An asparagine on a loop of the target, a metal-binding protein from Rhodobacterales, stands out at this site: helix 3 of the starting 80-residue minibinder surrounds it with hydrogen bonds. Helix 4 lies across the neighboring strands. All structures and binding changes described here are computed, and none has been checked by experiment.

Target: MRPEKGDAVISVCANCEGGVALYEALGALVGDEPLRLVPCMNACAQGGALAIREPGREAYLFGGVSAAMAPDLVTFLRLYRAAPKGRIEDARPMGALRHCLIGRIPA

Starting binder: SNLKMIEREINEIEDPDFKKALKILLKELKKREFKSEREIFEAARKISQKLIKEARKRGKGSEMRAHFAFLLADLGDYLQ

Computed backbone of the complex, before any changes:
């Protein structure tokens, strides 16, 4: 899907340790999702920073994310798309990623 | 430009706390002259850190951090 209003945009921090590797691992798994590599989001203290937002839906900021968690992020995306307003109420399917949440904006 | 992007974002923000914070940030940026868009981005980043710290005192730190993370993502993407 082209990056248009209503599509989730995934932003990965390039300057965080492991951020480029995370970006590449996600790119291999998500296909045509809008994925971008950005210089900094002020979230690198714990490692890889990743931000996901679709307009009109809850927005999520994760820190301390490693490339090994890329499959957990794919699971997050599926839950996010299925959840009313993007609000995920059960994070257990996301594995280790569930411990990485550092910020959230309600819809 | 980054300044124009910030001005546009303010007009579209519904969250009153973030809107107020972003107006403060824009006002601080406009007090100075910058040599490049990258300098504007770095100044915005530093000012946002201060505004997040202040929001944390009101129990709003994580939400404000998320707001500014998405703003910085957009501004940084523009630089590329």
């Amino acid at each position: 899907m082209r990056p248009e209003k209503g599509d989730a945009v995934i932003s990965v921090c390039a300057n965080c340790e492991g951020g480029v590797a995370l970006y590449e691992a996600l790119g291999a798994l998500v296909g045509d999702e809008p994925l971008r590599l950005v210089p900094c989001m002020n979230a690198c203290a714990q490692g890889g920073a990743l931000a996901i937002r679709e307009p009109g839906r809850e927005a999520y900021l994760f820190g301390g994310v490693s490339a090994a968690m890329a499959p957990d992020l794919v699971t997050f995306l599926r839950l996010y798309r299925a959840a009313p307003k993007g609000r995920i109420e059960d994070a257990r399917p996301m594995g280790a990623l569930r411990h990485c949440l550092i910020g959230r904006i309600p819809a | 430009s980054n300044l124009k992007m910030i001005e546009r974002e303010i007009n579209e923000i519904e969250d009153p706390d973030f809107k107020k914070a972003l107006k403060i940030l824009l006002k601080e940026l406009k007090k100075r002259e910058f040599k490049s868009e990258r300098e504007i981005f770095e100044a915005a980043r530093k000012i946002s850190q201060k505004l997040i710290k202040e929001a944390r005192k009101r129990g709003k730190g994580s939400e404000m951090r998320a707001h500014f993370a998405f703003l910085l993502a957009d501004l940084g993407d523009y630089l590329q």

Every substitution is in the binder, and each step is compared with the working design, the best one so far.

## Step 1: F70M

F70, on binder helix 4, rests against target A51, I52, R53, A59 and I105. In which direction does F70M move predicted binding?

Prediction: Upward; binding improves. M70 keeps A51, R53 and A59 while giving up I52 and I105. A flexible hydrophobic chain may settle onto these strands more easily than a rigid ring. F70M enters the working design.

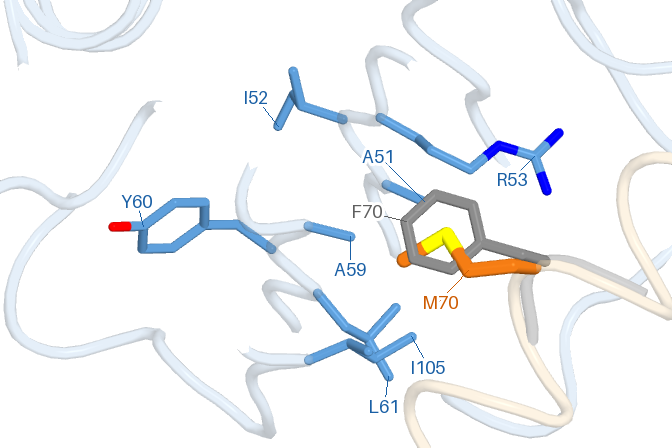
F70M is shown near target A51, R53 and A59, with the old side chain gray, the new one orange and target residues blue. These views use one predicted model apiece and draw its polar contacts as dashes; some don't hold up in repeat predictions, and the text doesn't count them.

## Step 2: E63K

E63, on helix 4, only grazes target R104, I105 and P106. Should E63K be considered a predicted downgrade?

Prediction: No, essentially a lateral move, and it is not kept. K63 still brushes R104 and P106. Charge seems to matter little at this edge of the interface.

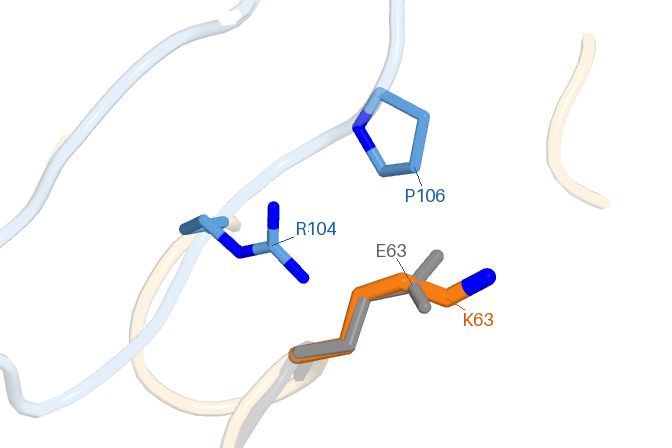
E63K is shown beside target R104 and P106.

## Step 3: R45L/A66K

R45, on helix 3, touches target C40 and hydrogen-bonds to N42. A66, on helix 4, lies against target G103, R104 and I105. Is R45L/A66K predicted to be the better binder?

Prediction: No, far worse. L45 retains only C40, K66 loses R104, and binder R65 leaves target L61 and I102. Lost hydrogen bonds or crowding by the lysine could be responsible, but the pair does not separate them.

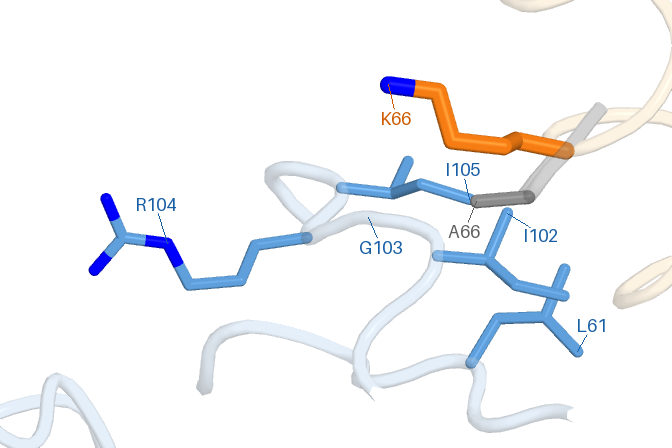
A66K is shown with target G103, R104 and I105.

## Step 4: A66G/A73E

Binder A66 meets the target's G103–I105 stretch, and A73, further along helix 4, meets target V38 and M41. Is A66G/A73E expected to strengthen binding?

Prediction: No, binding gets much weaker, and no reliable bound arrangement emerges. Glycine removes a packing methyl and can loosen a helix, while glutamate brings charge to a greasy patch. Either might be enough.

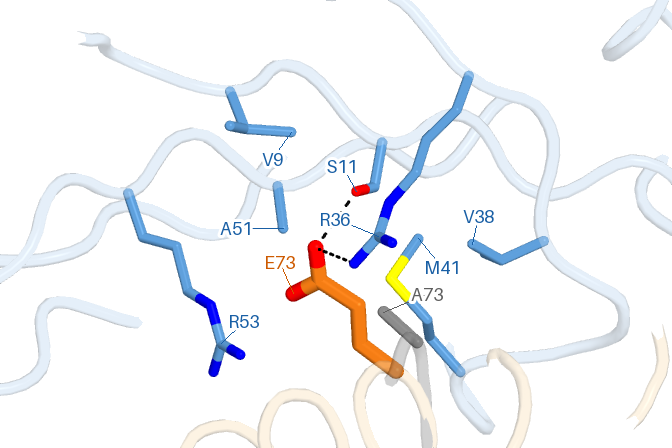
A73E is shown near target V38 and M41.

## Step 5: A69M/L72Y

On helix 4, A69 contacts target L61, and L72 contacts target M41 and N42. Does A69M/L72Y leave predicted binding better or worse?

Prediction: Much worse. The binder cannot be placed with confidence. Both side chains grow, so crowding is plausible, though neither can be singled out.

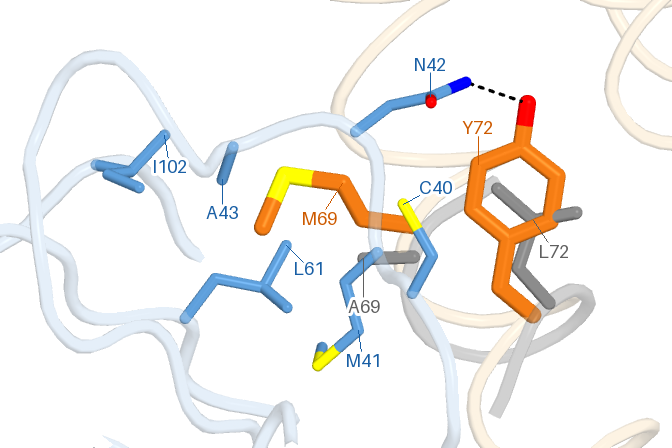
A69M/L72Y is shown with target M41, N42 and L61.

## Step 6: M70G

Binder M70 covers target A51, R53 and A59. Which way does computed binding shift with M70G?

Prediction: Sharply downward, with no dependable model of the complex. Glycine probably leaves this patch uncovered and makes helix 4 less stable.

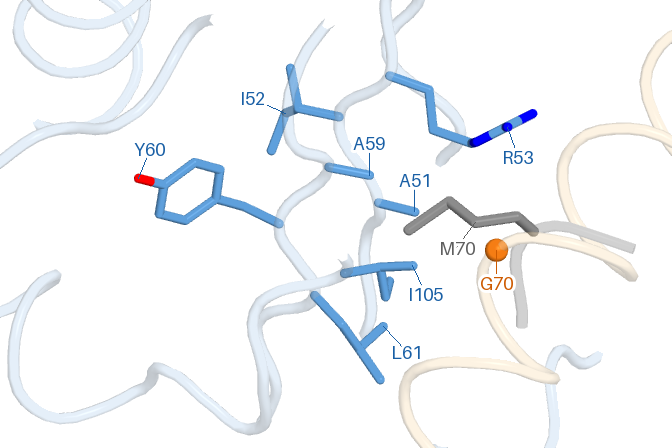
M70G is shown facing target A51, R53 and A59.

## Step 7: E9L/D77G

E9, on helix 1, has no lasting contact with the target. D77, on helix 4, forms a salt bridge with target R36. Is E9L/D77G expected to be a downgrade?

Prediction: Yes, a large one. Neither L9 nor G77 holds a consistent contact. Losing the grip on R36 is the likelier cause, although this pair alone cannot establish that.

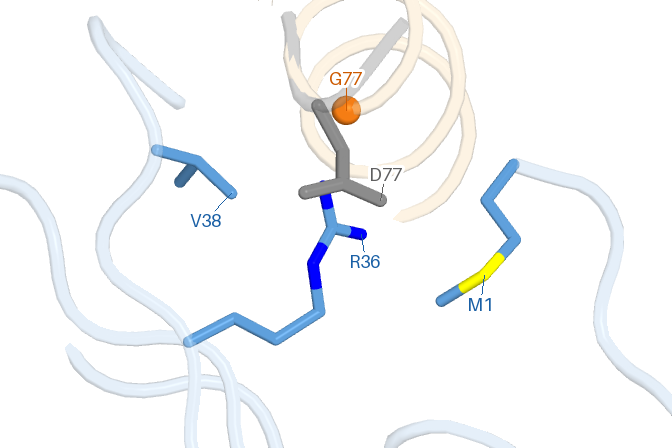
D77G is shown near target M1, R36 and V38.

## Step 8: L72I/A73N

Binder L72 sits against target M41 and N42, and A73 against V38 and M41. Does L72I/A73N come out as the better binder in the model?

Prediction: No, far worse. I72 trades M41 for C40, and N73 adds a hydrogen bond to target S11, but binder R45 loses its hold on C40 and N42. Together the substitutions seem to unsettle the fit around that loop.

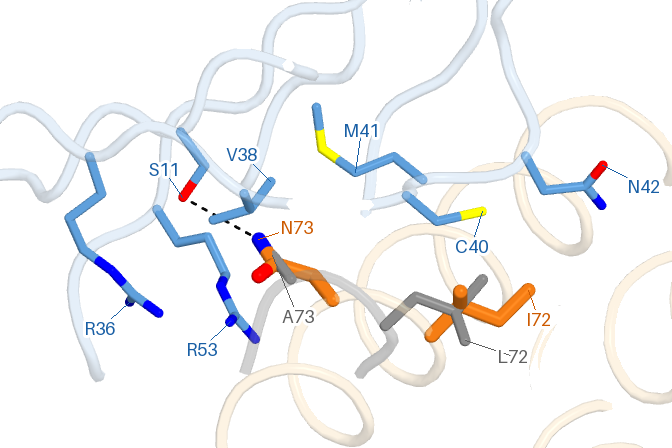
L72I/A73N is shown with target S11, V38, C40, M41 and N42.

## Step 9: E63V/D77E

Binder E63 skims target R104, I105 and P106, while D77 pairs with R36. Does E63V/D77E strengthen predicted binding?

Prediction: No, it stays about the same, and the pair is set aside. V63 skims the same residues and E77 preserves the salt bridge, though binder Q80 loses its hydrogen bond to the target L37 backbone. A longer acid apparently serves R36 adequately.

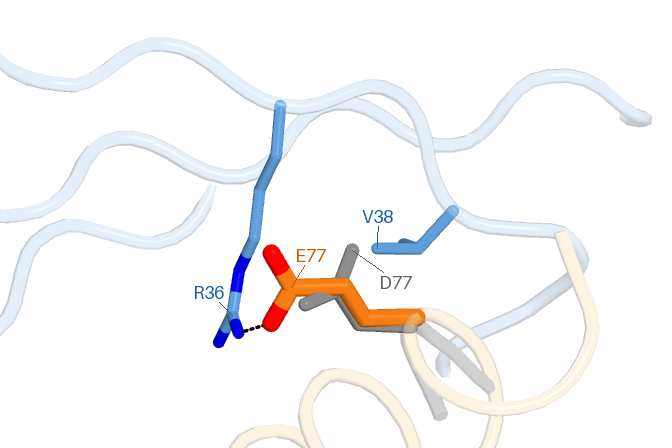
D77E is shown beside target R36 and V38.

## Step 10: S48E

S48, on helix 3, hydrogen-bonds to target N42. Is the binder expected to do better or worse with S48E?

Prediction: Worse. E48 still bonds to N42, and a salt bridge appears between binder E9 and target R53. However, binder R45 loses its backbone hydrogen bond to N42, and Q49 loses its bond too. The larger side chain probably displaces its neighbors.

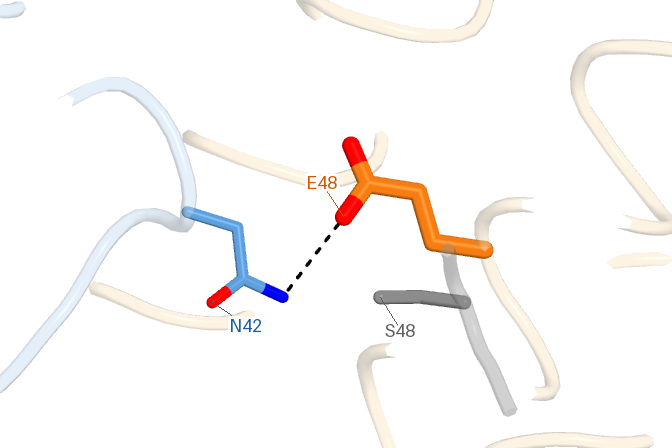
S48E is shown next to target N42.

## Step 11: E9L

Binder E9 makes no persistent target contact. What is the direction of any predicted binding change with E9L alone?

Prediction: There is essentially none, so E9 stays. L9 finds no steady partner either. This points to D77G as the source of the loss in step 7.

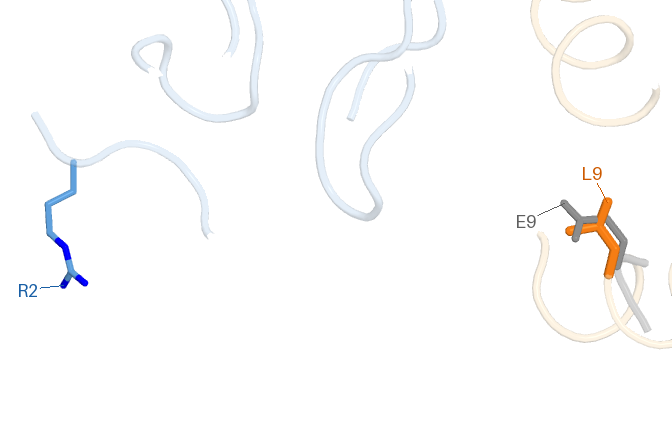
E9L is shown with target R2.

## Step 12: A69Y

Binder A69 faces target L61. Does the model make A69Y a downgrade?

Prediction: Yes, a severe one, and no trustworthy binding position is found. Helix 4 probably lies too close to the target here to admit a ring, which suggests that A69M could have contributed in step 5.

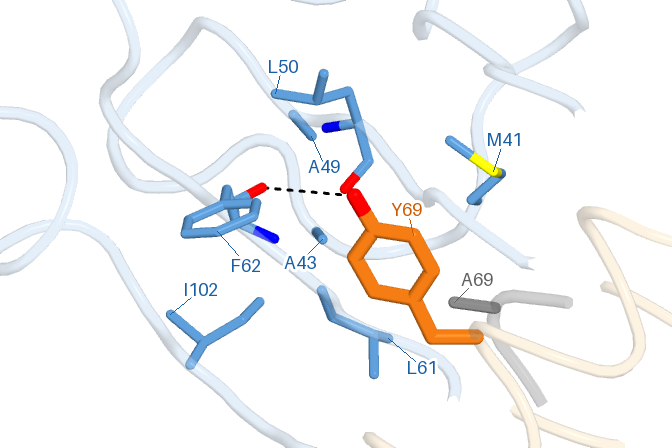
A69Y is shown among target M41, A43, L61 and I102.

## Step 13: S62N/M70F

S62, on helix 4, lightly touches target I102 and G103, and M70 lies on A51, R53 and A59. Is S62N/M70F predicted to bind better?

Prediction: No, comparably, and it is not adopted. N62 hydrogen-bonds to the I102 backbone and F70 reaches I52, Y60 and I105 as well, while binder F41 and R65 lose packing. Since phenylalanine trailed methionine in step 1, S62N may be compensating.

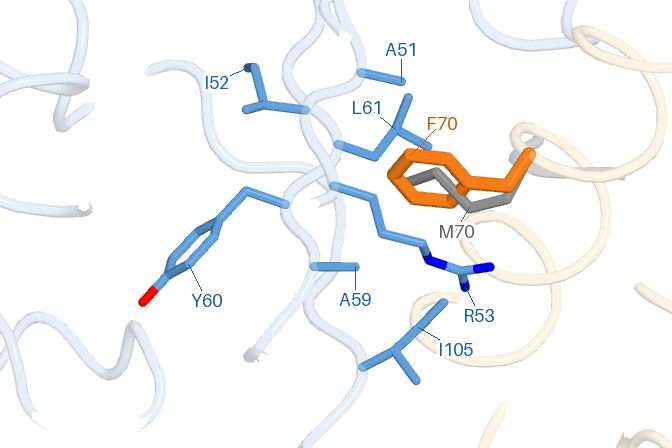
M70F is shown against target A51, I52, R53, A59, Y60 and I105.

## Step 14: E63A

Binder E63 makes glancing contact with target R104, I105 and P106. Does E63A strengthen binding in the calculation?

Prediction: No, binding gets weaker. A63 has no stable target contact. Lysine and valine both stayed within reach, so light contact may count for more than charge, though such faint contacts are thin evidence.

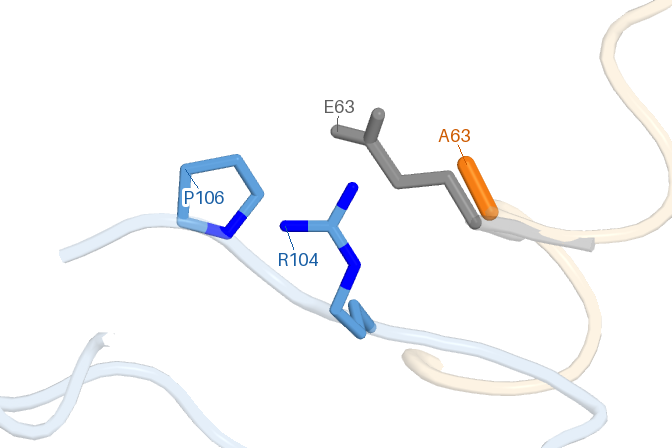
E63A is shown near target R104 and P106.

## Step 15: R45T/R65Q

Binder R45 touches target C40 and bonds to N42, including through a backbone hydrogen bond. R65, on helix 4, bonds to the N42 backbone and lies against L61 and I102. Is modelled binding better or worse with R45T/R65Q?

Prediction: Better, and both substitutions join the working design. T45 keeps only the backbone bond, Q65 preserves the arginine's contacts, and binder S62 gains a hydrogen bond to the target I102 backbone. Shorter, neutral side chains may let the helices seat more comfortably, but the credit cannot be divided.

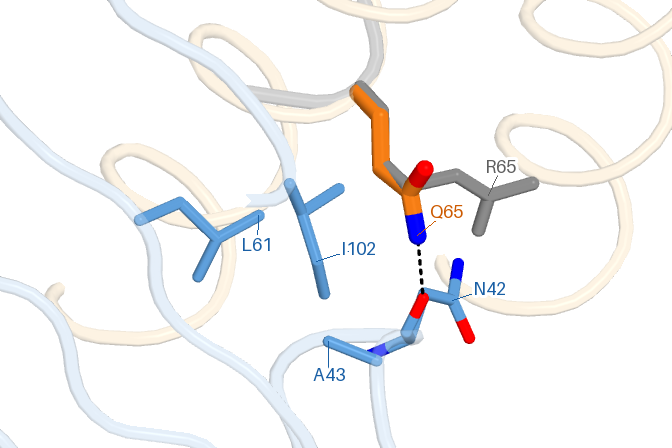
R65Q is shown with target N42, L61 and I102.

## Step 16: A69I

Binder A69 still rests on target L61. Which way does A69I send predicted binding?

Prediction: Steeply downward. No convincing complex forms in the model. Isoleucine would suit leucine chemically, so, as with tyrosine and methionine, lack of room is the likely problem.

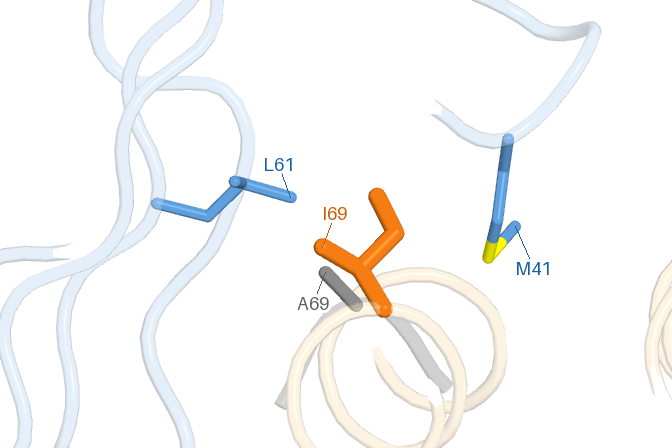
A69I is shown beside target M41 and L61.

## Step 17: K19R/D77Y

K19, on helix 2, has no regular target contact, and binder D77 is salt-bridged to target R36. Should K19R/D77Y count as a predicted downgrade?

Prediction: No, a lateral move, and the working design is unchanged. R19 stays clear of the target. Y77 lacks the salt bridge but lies against M1, R36 and V38. That packing may replace the charge pairing, which glycine could not do.

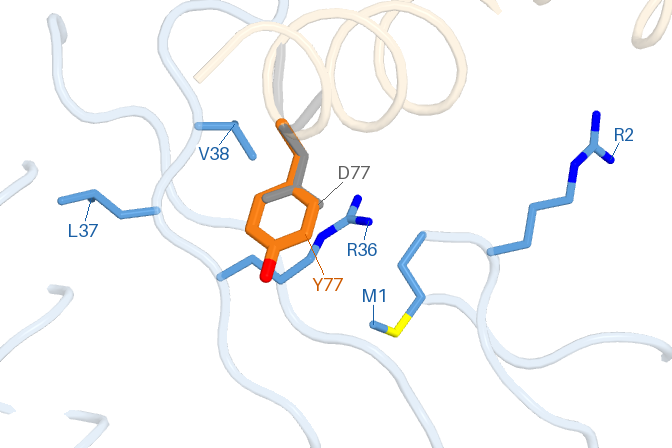
D77Y is shown with target M1, R36 and V38.

## Step 18: D74V

D74, on helix 4, forms salt bridges with target R36 and R53, hydrogen-bonds to the R2 backbone and touches M1. Is D74V the better binder by prediction?

Prediction: No, far worse. V74 merely brushes R53. Valine can neither balance the arginines' charge nor accept a hydrogen bond, which probably explains the loss.

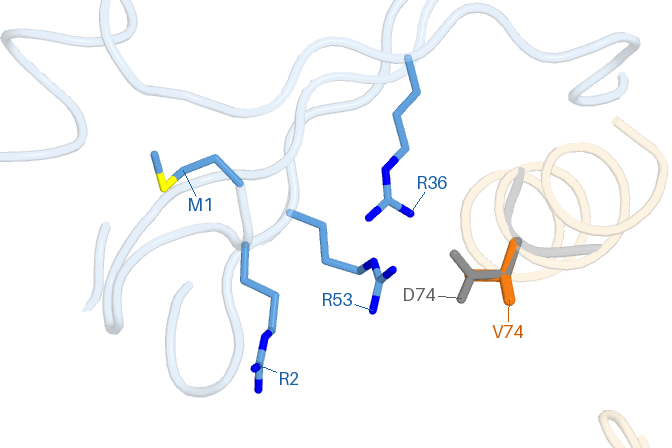
D74V is shown among target M1, R2, R36 and R53.

## Step 19: A66Y

Binder A66 nestles against target G103, R104 and I105. Is A66Y expected to strengthen binding?

Prediction: No, binding gets far weaker, and the binder's placement becomes uncertain. A bulky ring probably prevents the close approach to this strand that alanine allows.

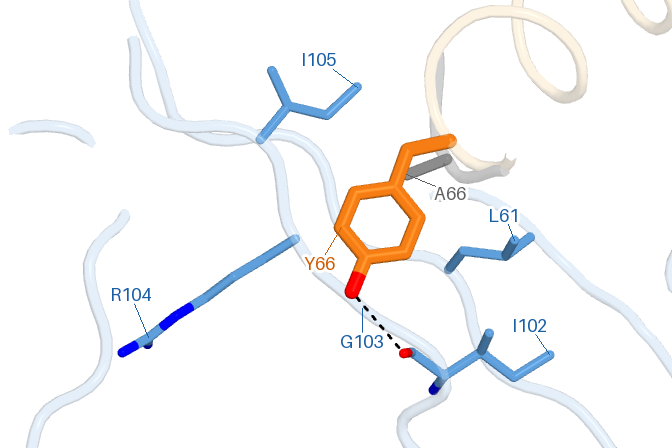
A66Y is shown with target G103, R104 and I105.

## What does this target want from a binder?

The best design comes from step 15 and carries R45T/R65Q/F70M. It is predicted to bind far better than the start, with a confidently modelled interface.

Final binder: SNLKMIEREINEIEDPDFKKALKILLKELKKREFKSEREIFEAATKISQKLIKEARKRGKGSEMQAHFAMLLADLGDYLQ

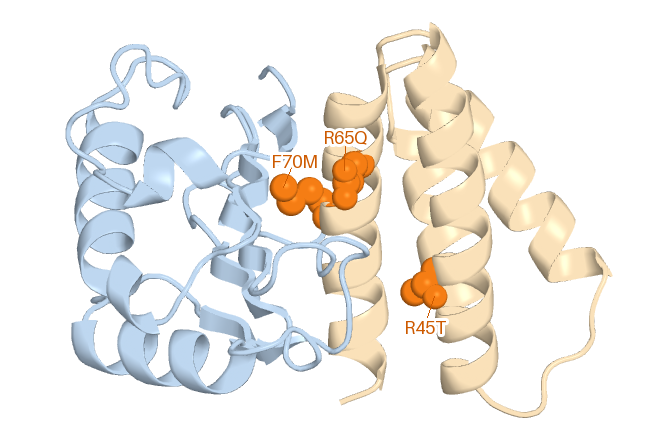
The whole final complex is shown with the target pale blue, the binder pale orange and the side chains that differ from the start as orange spheres.

The predictions favor a close-fitting helix 4, with alanine at binder positions 66, 69 and 73 and leucine at 72. Bulk at 66 or 69 is strongly disfavored, while the evidence for 72 and 73 comes only from paired substitutions. Position 70 needs a substantial hydrophobic side chain over target A51, R53 and A59, preferably methionine.

Target R36 and R53 call for an acid at binder position 74. Position 77 appears to accept either an acid or a tyrosine that packs against R36. Around target N42, the models favor the polar network of binder T45, S48, Q49 and Q65, with serine preferred to glutamate at 48. Positions 9 and 19 look permissive, and 63 seems to need only enough side chain to reach the target.

The predictions argue against crowding the alanine positions, removing the charge at 74, disturbing the backbone hydrogen bonds around N42, and placing glycine on the binding face of helix 4.